Designing a nanobody against an Aeromonas DUF2384 domain-containing protein

This site asks a binder to cover greasy and aromatic side chains while satisfying the acidic and basic groups between them. Burying the former releases water, but burying a charge without a partner costs energy. The surface belongs to a DUF2384 domain-containing protein from Aeromonas. All structures and binding outcomes here are computed, not measured.

Target sequence: MPCDPLGAHQWIVAGVAPDIVYRLAELMKTDVGTVCQWADIGQSTLARKLRIAAPLSISQGARVYGVAQALDAALVFHRNDTVKTLSWLNRTAWGLGGVAPAKLLATPMGVQAVVDLVGRIRHGVCL

Starting nanobody: DVQLQASGGGSVQAGGSLRLSCVASQNIASDYTVGWYRQVPGSQRERVALIISDTIDYAGSVEGRFTISRDNAKNSIYLQMNNLKPEDSAVYYCRAALYFNYWGQGTQVTVSS

Backbone model:
Amino acid sequence: MPCDPLGAHQWIVAGVAPDIVYRLAELMKTDVGTVCQWADIGQSTLARKLRIAAPLSISQGARVYGVAQALDAALVFHRNDTVKTLSWLNRTAWGLGGVAPAKLLATPMGVQAVVDLVGRIRHGVCL
Amino acid sequence: DVQLQASGGGSVQAGGSLRLSCVASQNIASDYTVGWYRQVPGSQRERVALIISDTIDYAGSVEGRFTISRDNAKNSIYLQMNNLKPEDSAVYYCRAALYFNYWGQGTQVTVSS
């Protein structure tokens, strides 16, 4: 998965393979439905796109990329402990106005808020 | 880019068998989804068999007759097709996917009654 903004843009507009959603679920040791909820993608839509090998739409691919960014940051923070990371994602966070990080992943602004929160915790600012 | 080369198609009588092969130009790690799709003229390409997340998924129409396998050491994907039926006639495409979809050029399978 491209880490730079230009590479990410080119990947998204070229058409993200729907298979990546399954890889994210495997990475987090969770189900595909959970990743679909994070990215705001219908499970039936995903299954159809896999069946006919159609790419995700640009908007769907962008949401999946954002989810992957947030998951990477959260995993790094929790030293790749998927159990702790999932628990953290589902816990309301004071630094997010009482919203769980998992509820913010479908927009680039929500993803940025989650990534910034992890950065503040990593540097020992508080919480 | 991954380039895929499909082979093994041909003509066979109903009830016969064929084995399709697909070789990748570079290492396709175990985290790639690999599989076979087929297309009949006038229809959309459809899934035949996939290996995804350590699970094998077959289309209902081929289950019990077709077997997909992969050999990561040879960068190869296989489809063993047994008890072939005329409705299995199609162009068969191999696919490997992680971030992008990569497709083979297709190989024709024709099953005579």

Numbering runs sequentially along each chain, not by an antibody scheme. At the outset, the nanobody's CDR3 lies against target W11, A17, D19, I20 and R23, its CDR1 and CDR2 meet target D19 and Y22, and its framework rests along target L50 to A53. Replacements are always in the binder, and the starting design is the first lead.

1. Q: Is it true that Y99K+F100S would leave predicted binding unaffected? A: No, it would drop sharply. In CDR3, Y99 covers target M1, W11 and I20 and hydrogen bonds to the M1 backbone, while F100 leans on W11. The variant cannot be placed reliably, perhaps because a charged chain and a small polar group cover this greasy patch poorly.

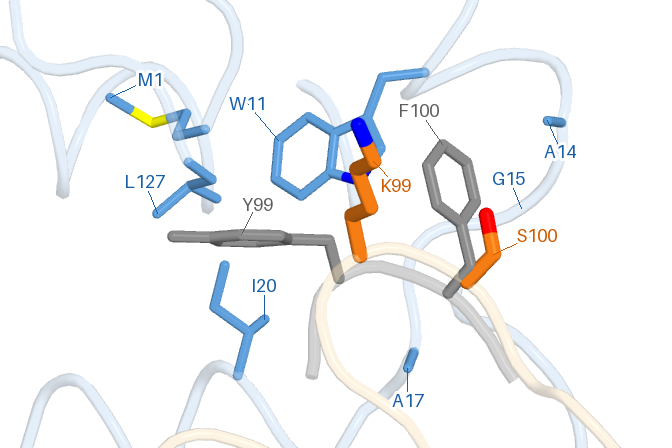
Y99K+F100S near target M1, W11 and I20, with old side chains gray, new ones orange and target residues blue. These views use one predicted model apiece and draw its polar contacts as dashes; the text follows the consensus of the predictions, so the two can differ.

2. Q: Where does L50M+Y99N stand relative to the current lead in predicted binding? A: Behind it. In CDR2, M50 reaches target L50 more fully than leucine does. N99 keeps target W11 but loses M1, A17 and I20, which may outweigh that gain.

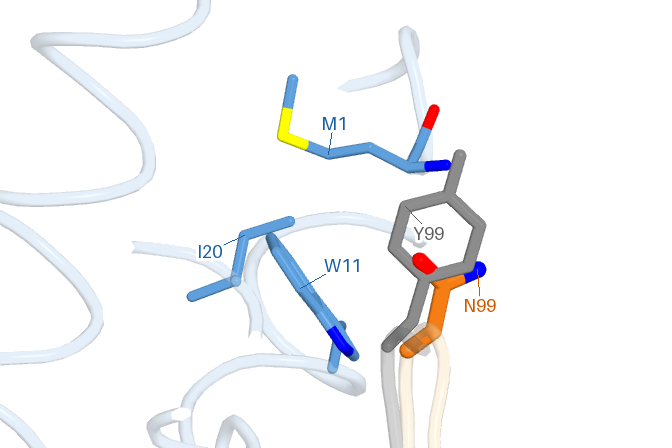
Y99N with target M1, W11 and I20.

3. Q: Is T33S likely to harm predicted binding? A: No, a large benefit is predicted. Serine keeps this CDR1 position's hydrogen bond to target D19, and binder I52 now touches D19 too. Shedding a methyl group may let the binder settle closer around the aspartate. This variant becomes the lead.

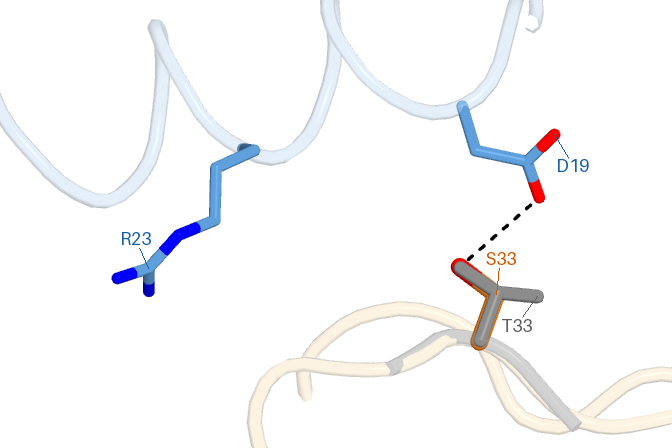
T33S with target D19 and R23.

4. Q: Is S33T+Y99F predicted to bind less well than the current lead? A: Yes, much weaker binding is predicted, and the placement becomes uncertain. Threonine undoes the previous gain, while phenylalanine lacks the hydroxyl that can bond to the target M1 backbone. Both may contribute.

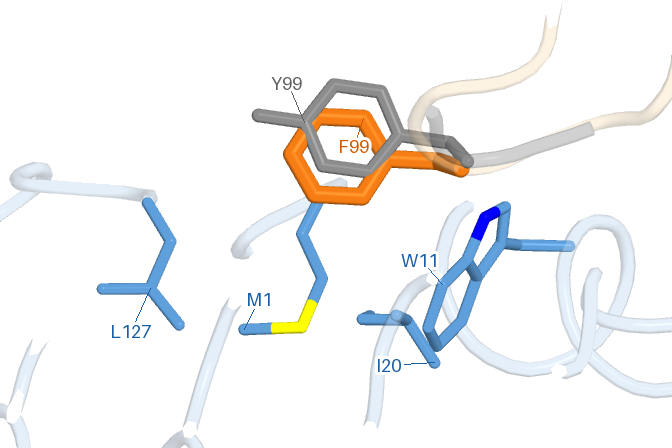
Y99F with target M1, W11 and I20.

5. Q: Would R95N+Y99I leave predicted binding unchanged? A: No, it would fall steeply. In CDR3, R95 forms a salt bridge with target D19, whereas the shorter, neutral N95 finds no steady partner. The binder adopts a different pose, with I99 against target M1, L27, L71 and D72, away from W11 and I20.

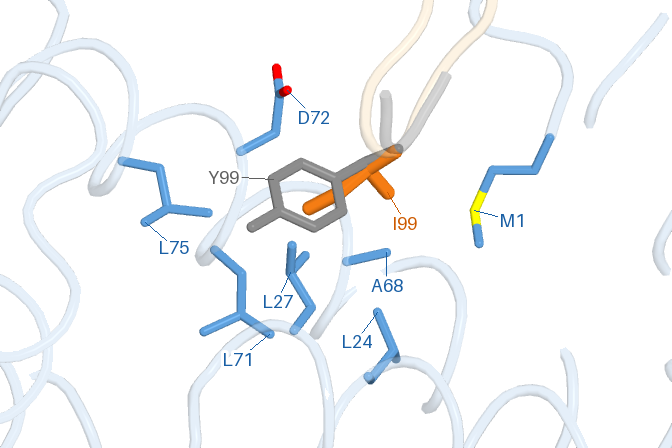
Y99I near target M1, L27, L71 and D72, with the old binder laid onto the new pose.

6. Q: How does S53V compare with the current lead? A: It is about level in predicted binding. In CDR2, serine only grazes target Y22 and E26, and valine rests against both, but binder A97 loses contact with target D19. The changes may cancel, and the lead stays.

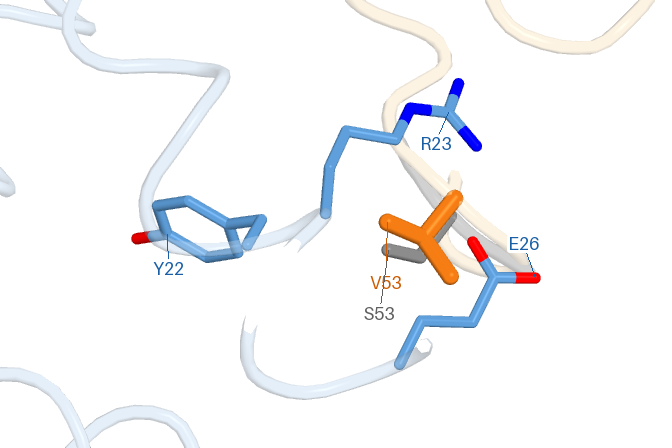
S53V with target Y22, R23 and E26.

7. Q: Is L50E expected to be harmful to binding? A: Yes, it is predicted to be very harmful, leaving no dependable pose. Binder L50 only brushes target D19 and L50, but a glutamate here would probably be squeezed between a like charge and a hydrophobic side chain.

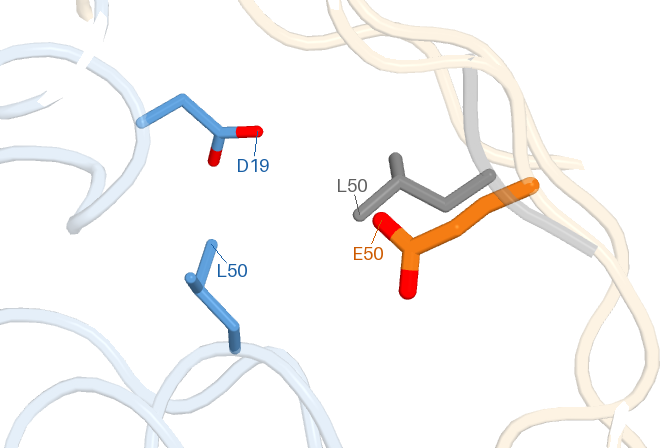
L50E with target D19 and L50.

8. Q: Is D54E+R95S expected to bind less well than the current lead? A: Yes, weaker binding is expected. In CDR2, D54 sits near the like-charged target E26, which E54 hardly reaches. S95 gives up the salt bridge to target D19, plausibly a greater cost than any relief from repulsion.

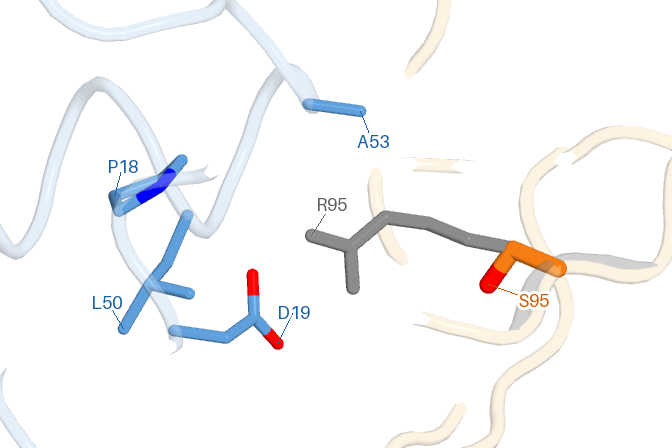
R95S with target P18, D19, L50 and A53.

9. Q: Is it true that I52L+N101Q would leave predicted binding unaffected? A: No, it would rise. In CDR3, N101 only skims the target, while the longer Q101 hydrogen bonds to the backbone of target A53. In CDR2, L52 keeps target Y22 but lets go of D19 and L50, and binder S33, A97 and L98 also lose contacts. The new bond may outweigh these losses. Both replacements enter the lead.

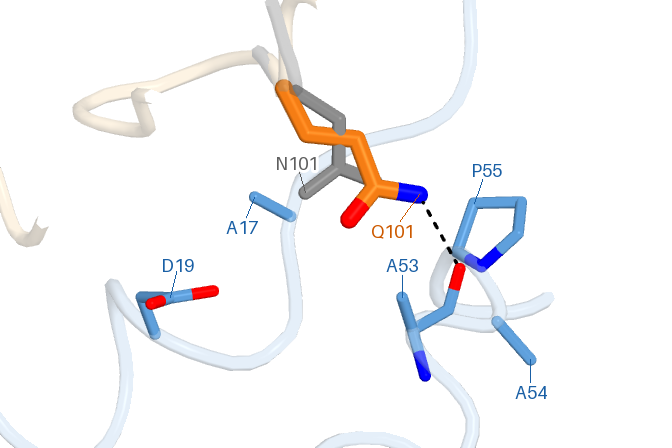
N101Q with target D19, A53 and P55.

10. Q: Where does L52I+F100H stand against the current lead? A: Ahead, by prediction. With isoleucine back, position 52 again touches target D19 and L50, and the S33, A97 and L98 contacts return. F100 lies against target W11, A14 and G15; H100 keeps W11 and A14 and adds a hydrogen bond to the W11 backbone. A polar ring seems suited to this helix end, though the credit cannot be divided. Both replacements are carried forward.

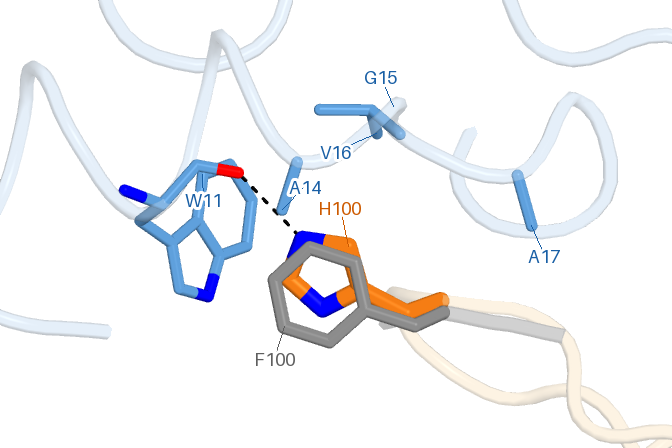
F100H with target W11, A14 and G15.

11. Q: Is S53V+H100N likely to harm predicted binding? A: Yes, harm is predicted. In this lead, S53 hydrogen bonds to target R23 and E26, which valine can only touch. N100 bonds to the backbone of target W11 and G15 but no longer covers W11 and A14. Since S53V alone was neutral earlier, the missing ring is the likelier cause.

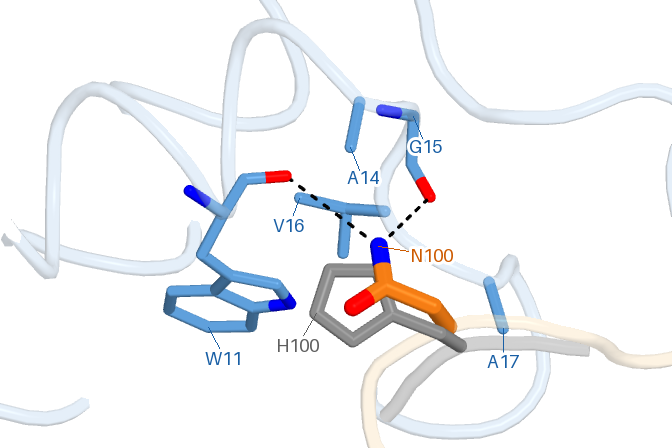
H100N with target W11, A14 and G15.

12. Q: Would L98F+Y99R be expected to bind less well than the current lead? A: Yes, weaker binding is predicted. In CDR3, F98 rests on target R23 as leucine does, though R23 switches its hydrogen bond from binder S53 to S33. R99 keeps target W11 and A17 but exchanges I20 for M1. The contacts single out neither replacement.

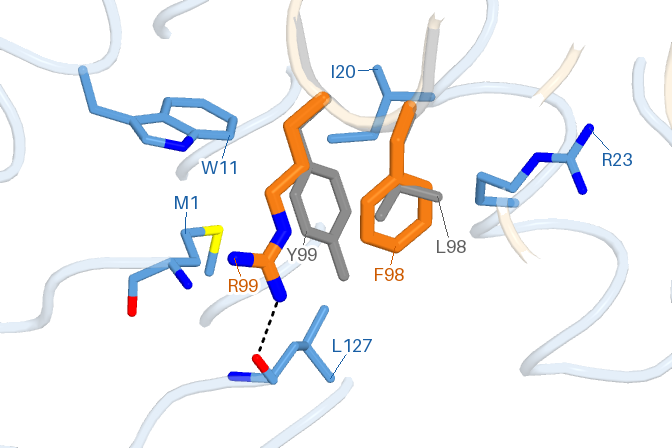
L98F+Y99R with target M1, W11, I20 and R23.

13. Q: Would R95S+Y99F leave predicted binding as it is? A: No, it would drop. F99 retains tyrosine's contacts with target W11, A17 and I20. S95 cannot bridge to target D19, and binder Q101 loses its bond to target A53, so the lost polar links are the likelier explanation.

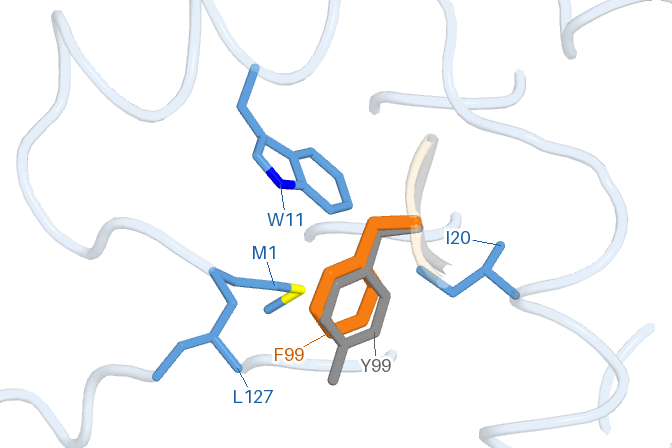
Y99F with target M1, W11 and I20.

14. Q: Where does R95L+H100I stand in predicted binding? A: Far behind the current lead. Leucine offers target D19 no countercharge, and isoleucine, with no side-chain hydrogen bond to give, scarcely meets target W11. Hydrophobic bulk apparently cannot stand in for this pair of polar residues.

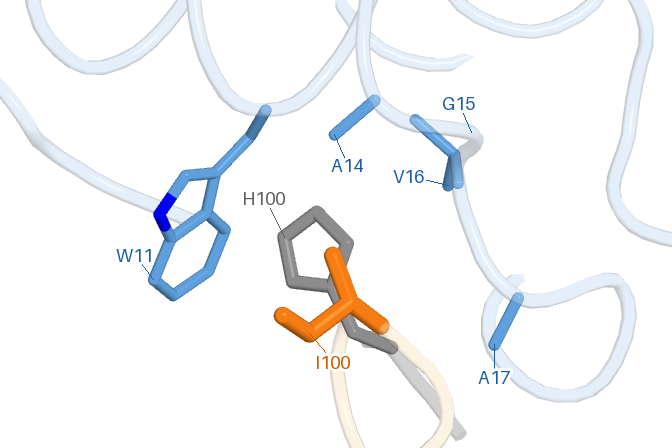
H100I with target W11, G15 and A17.

15. Q: Is Y99F+H100G expected to be harmful to binding? A: Yes, predicted binding falls. F99 holds tyrosine's contacts and adds target M1. Glycine gives up both the ring and its bond to the target W11 backbone, and may loosen CDR3, since binder A97 and L98 also lose contact.

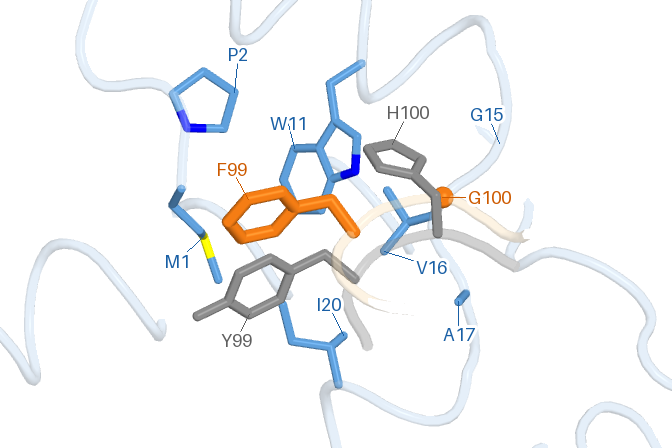
Y99F+H100G with target M1, W11, G15 and I20.

16. Q: Is S33D+H100Q predicted to bind less well than the current lead? A: Yes, far weaker binding is expected. D33 gains a salt bridge to target R23, but replaces the hydrogen bond to target D19 with a close like charge, and binder I52 parts from target D19 and Y22. Q100 makes only glancing contact where histidine was anchored. Repulsion and the missing ring probably both count.

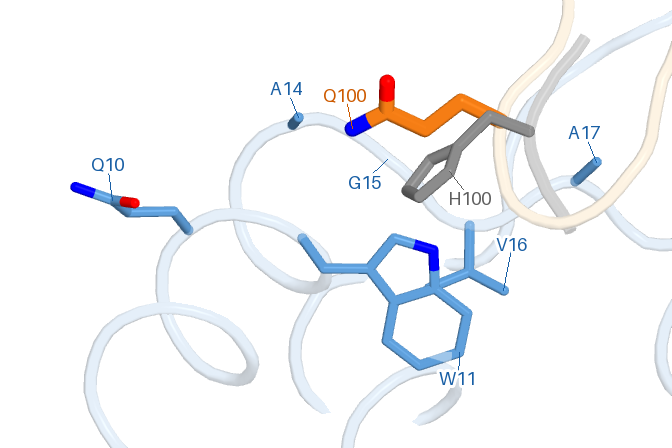
H100Q with target W11, A14, G15 and A17.

17. Q: Is it true that I52M+Y99D would leave predicted binding unaffected? A: No, it would drop greatly, and no reliable pose emerges. Flexible methionine replaces a branched side chain fitted among target D19, Y22 and L50, while aspartate brings charge to where tyrosine covers target W11 and I20. Either could be disruptive.

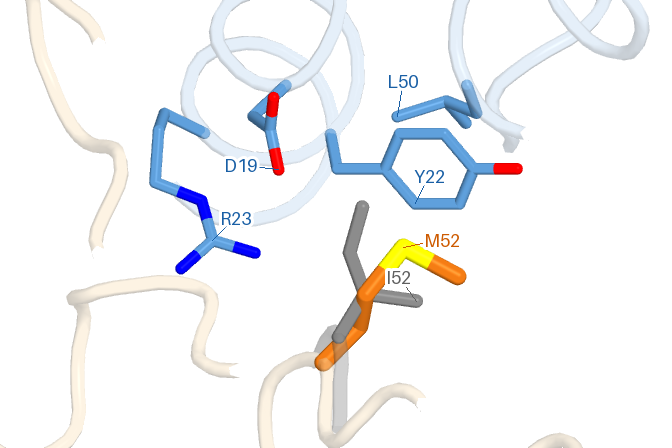
I52M near target D19, Y22 and L50, with the variant laid onto the earlier design's pose.

18. Q: Where does S53V+Y99S stand relative to the current lead? A: About level in predicted binding. V53 trades hydrogen bonds for close contact with target Y22, R23 and E26. S99 loses target I20 but keeps W11 and the backbone-to-backbone bond with A17, suggesting that the ring at 99 is dispensable in this setting. The lead stays.

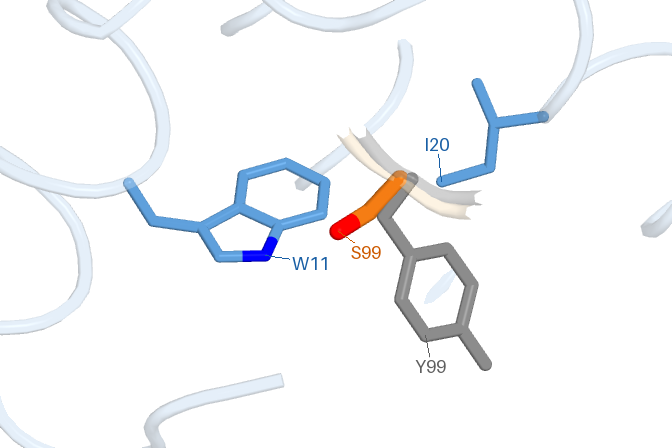
Y99S with target W11 and I20.

The best design overall is variant 10, which carries T33S+F100H+N101Q relative to the start. It has a confidently modelled interface and is predicted to bind far better than the starting nanobody.

Final sequence: DVQLQASGGGSVQAGGSLRLSCVASQNIASDYSVGWYRQVPGSQRERVALIISDTIDYAGSVEGRFTISRDNAKNSIYLQMNNLKPEDSAVYYCRAALYHQYWGQGTQVTVSS

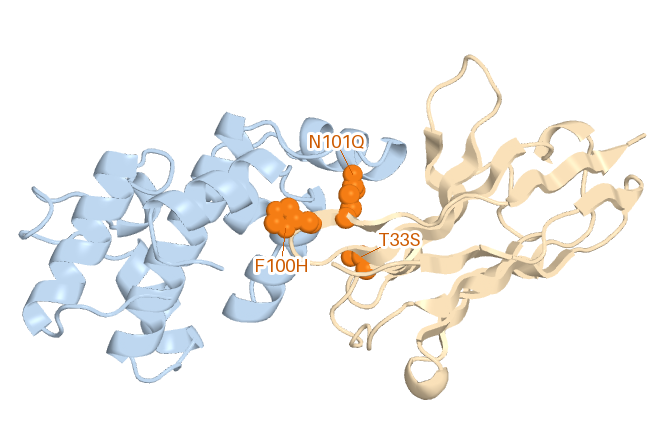
The final complex, with the target pale blue, the binder pale orange and side chains that differ from the start as orange spheres.

What does this target want? Around target D19, the predictions favor a small hydroxyl at binder position 33, an arginine at 95 and a branched hydrophobic residue at 52, where isoleucine also reaches target Y22 and L50. Every variant lacking R95 falls behind, though each carries a second replacement. Near target W11, they favor histidine at 100, which combines a ring with a hydrogen bond to the backbone. Glutamine at 101 has the length to reach the target A53 backbone, alongside binder framework residues Y37, Q44, E46, R47 and W103, which hold target L50 to A53.

There is more latitude at binder position 53, which accepts serine or valine, and at 99, where tyrosine serves well but serine is tolerated alongside V53. The predictions argue against an acid near target D19, as at binder position 50 and probably 33. More tentatively, since those replacements all come in pairs, they disfavor a charge at 99 or a side chain without a ring at 100.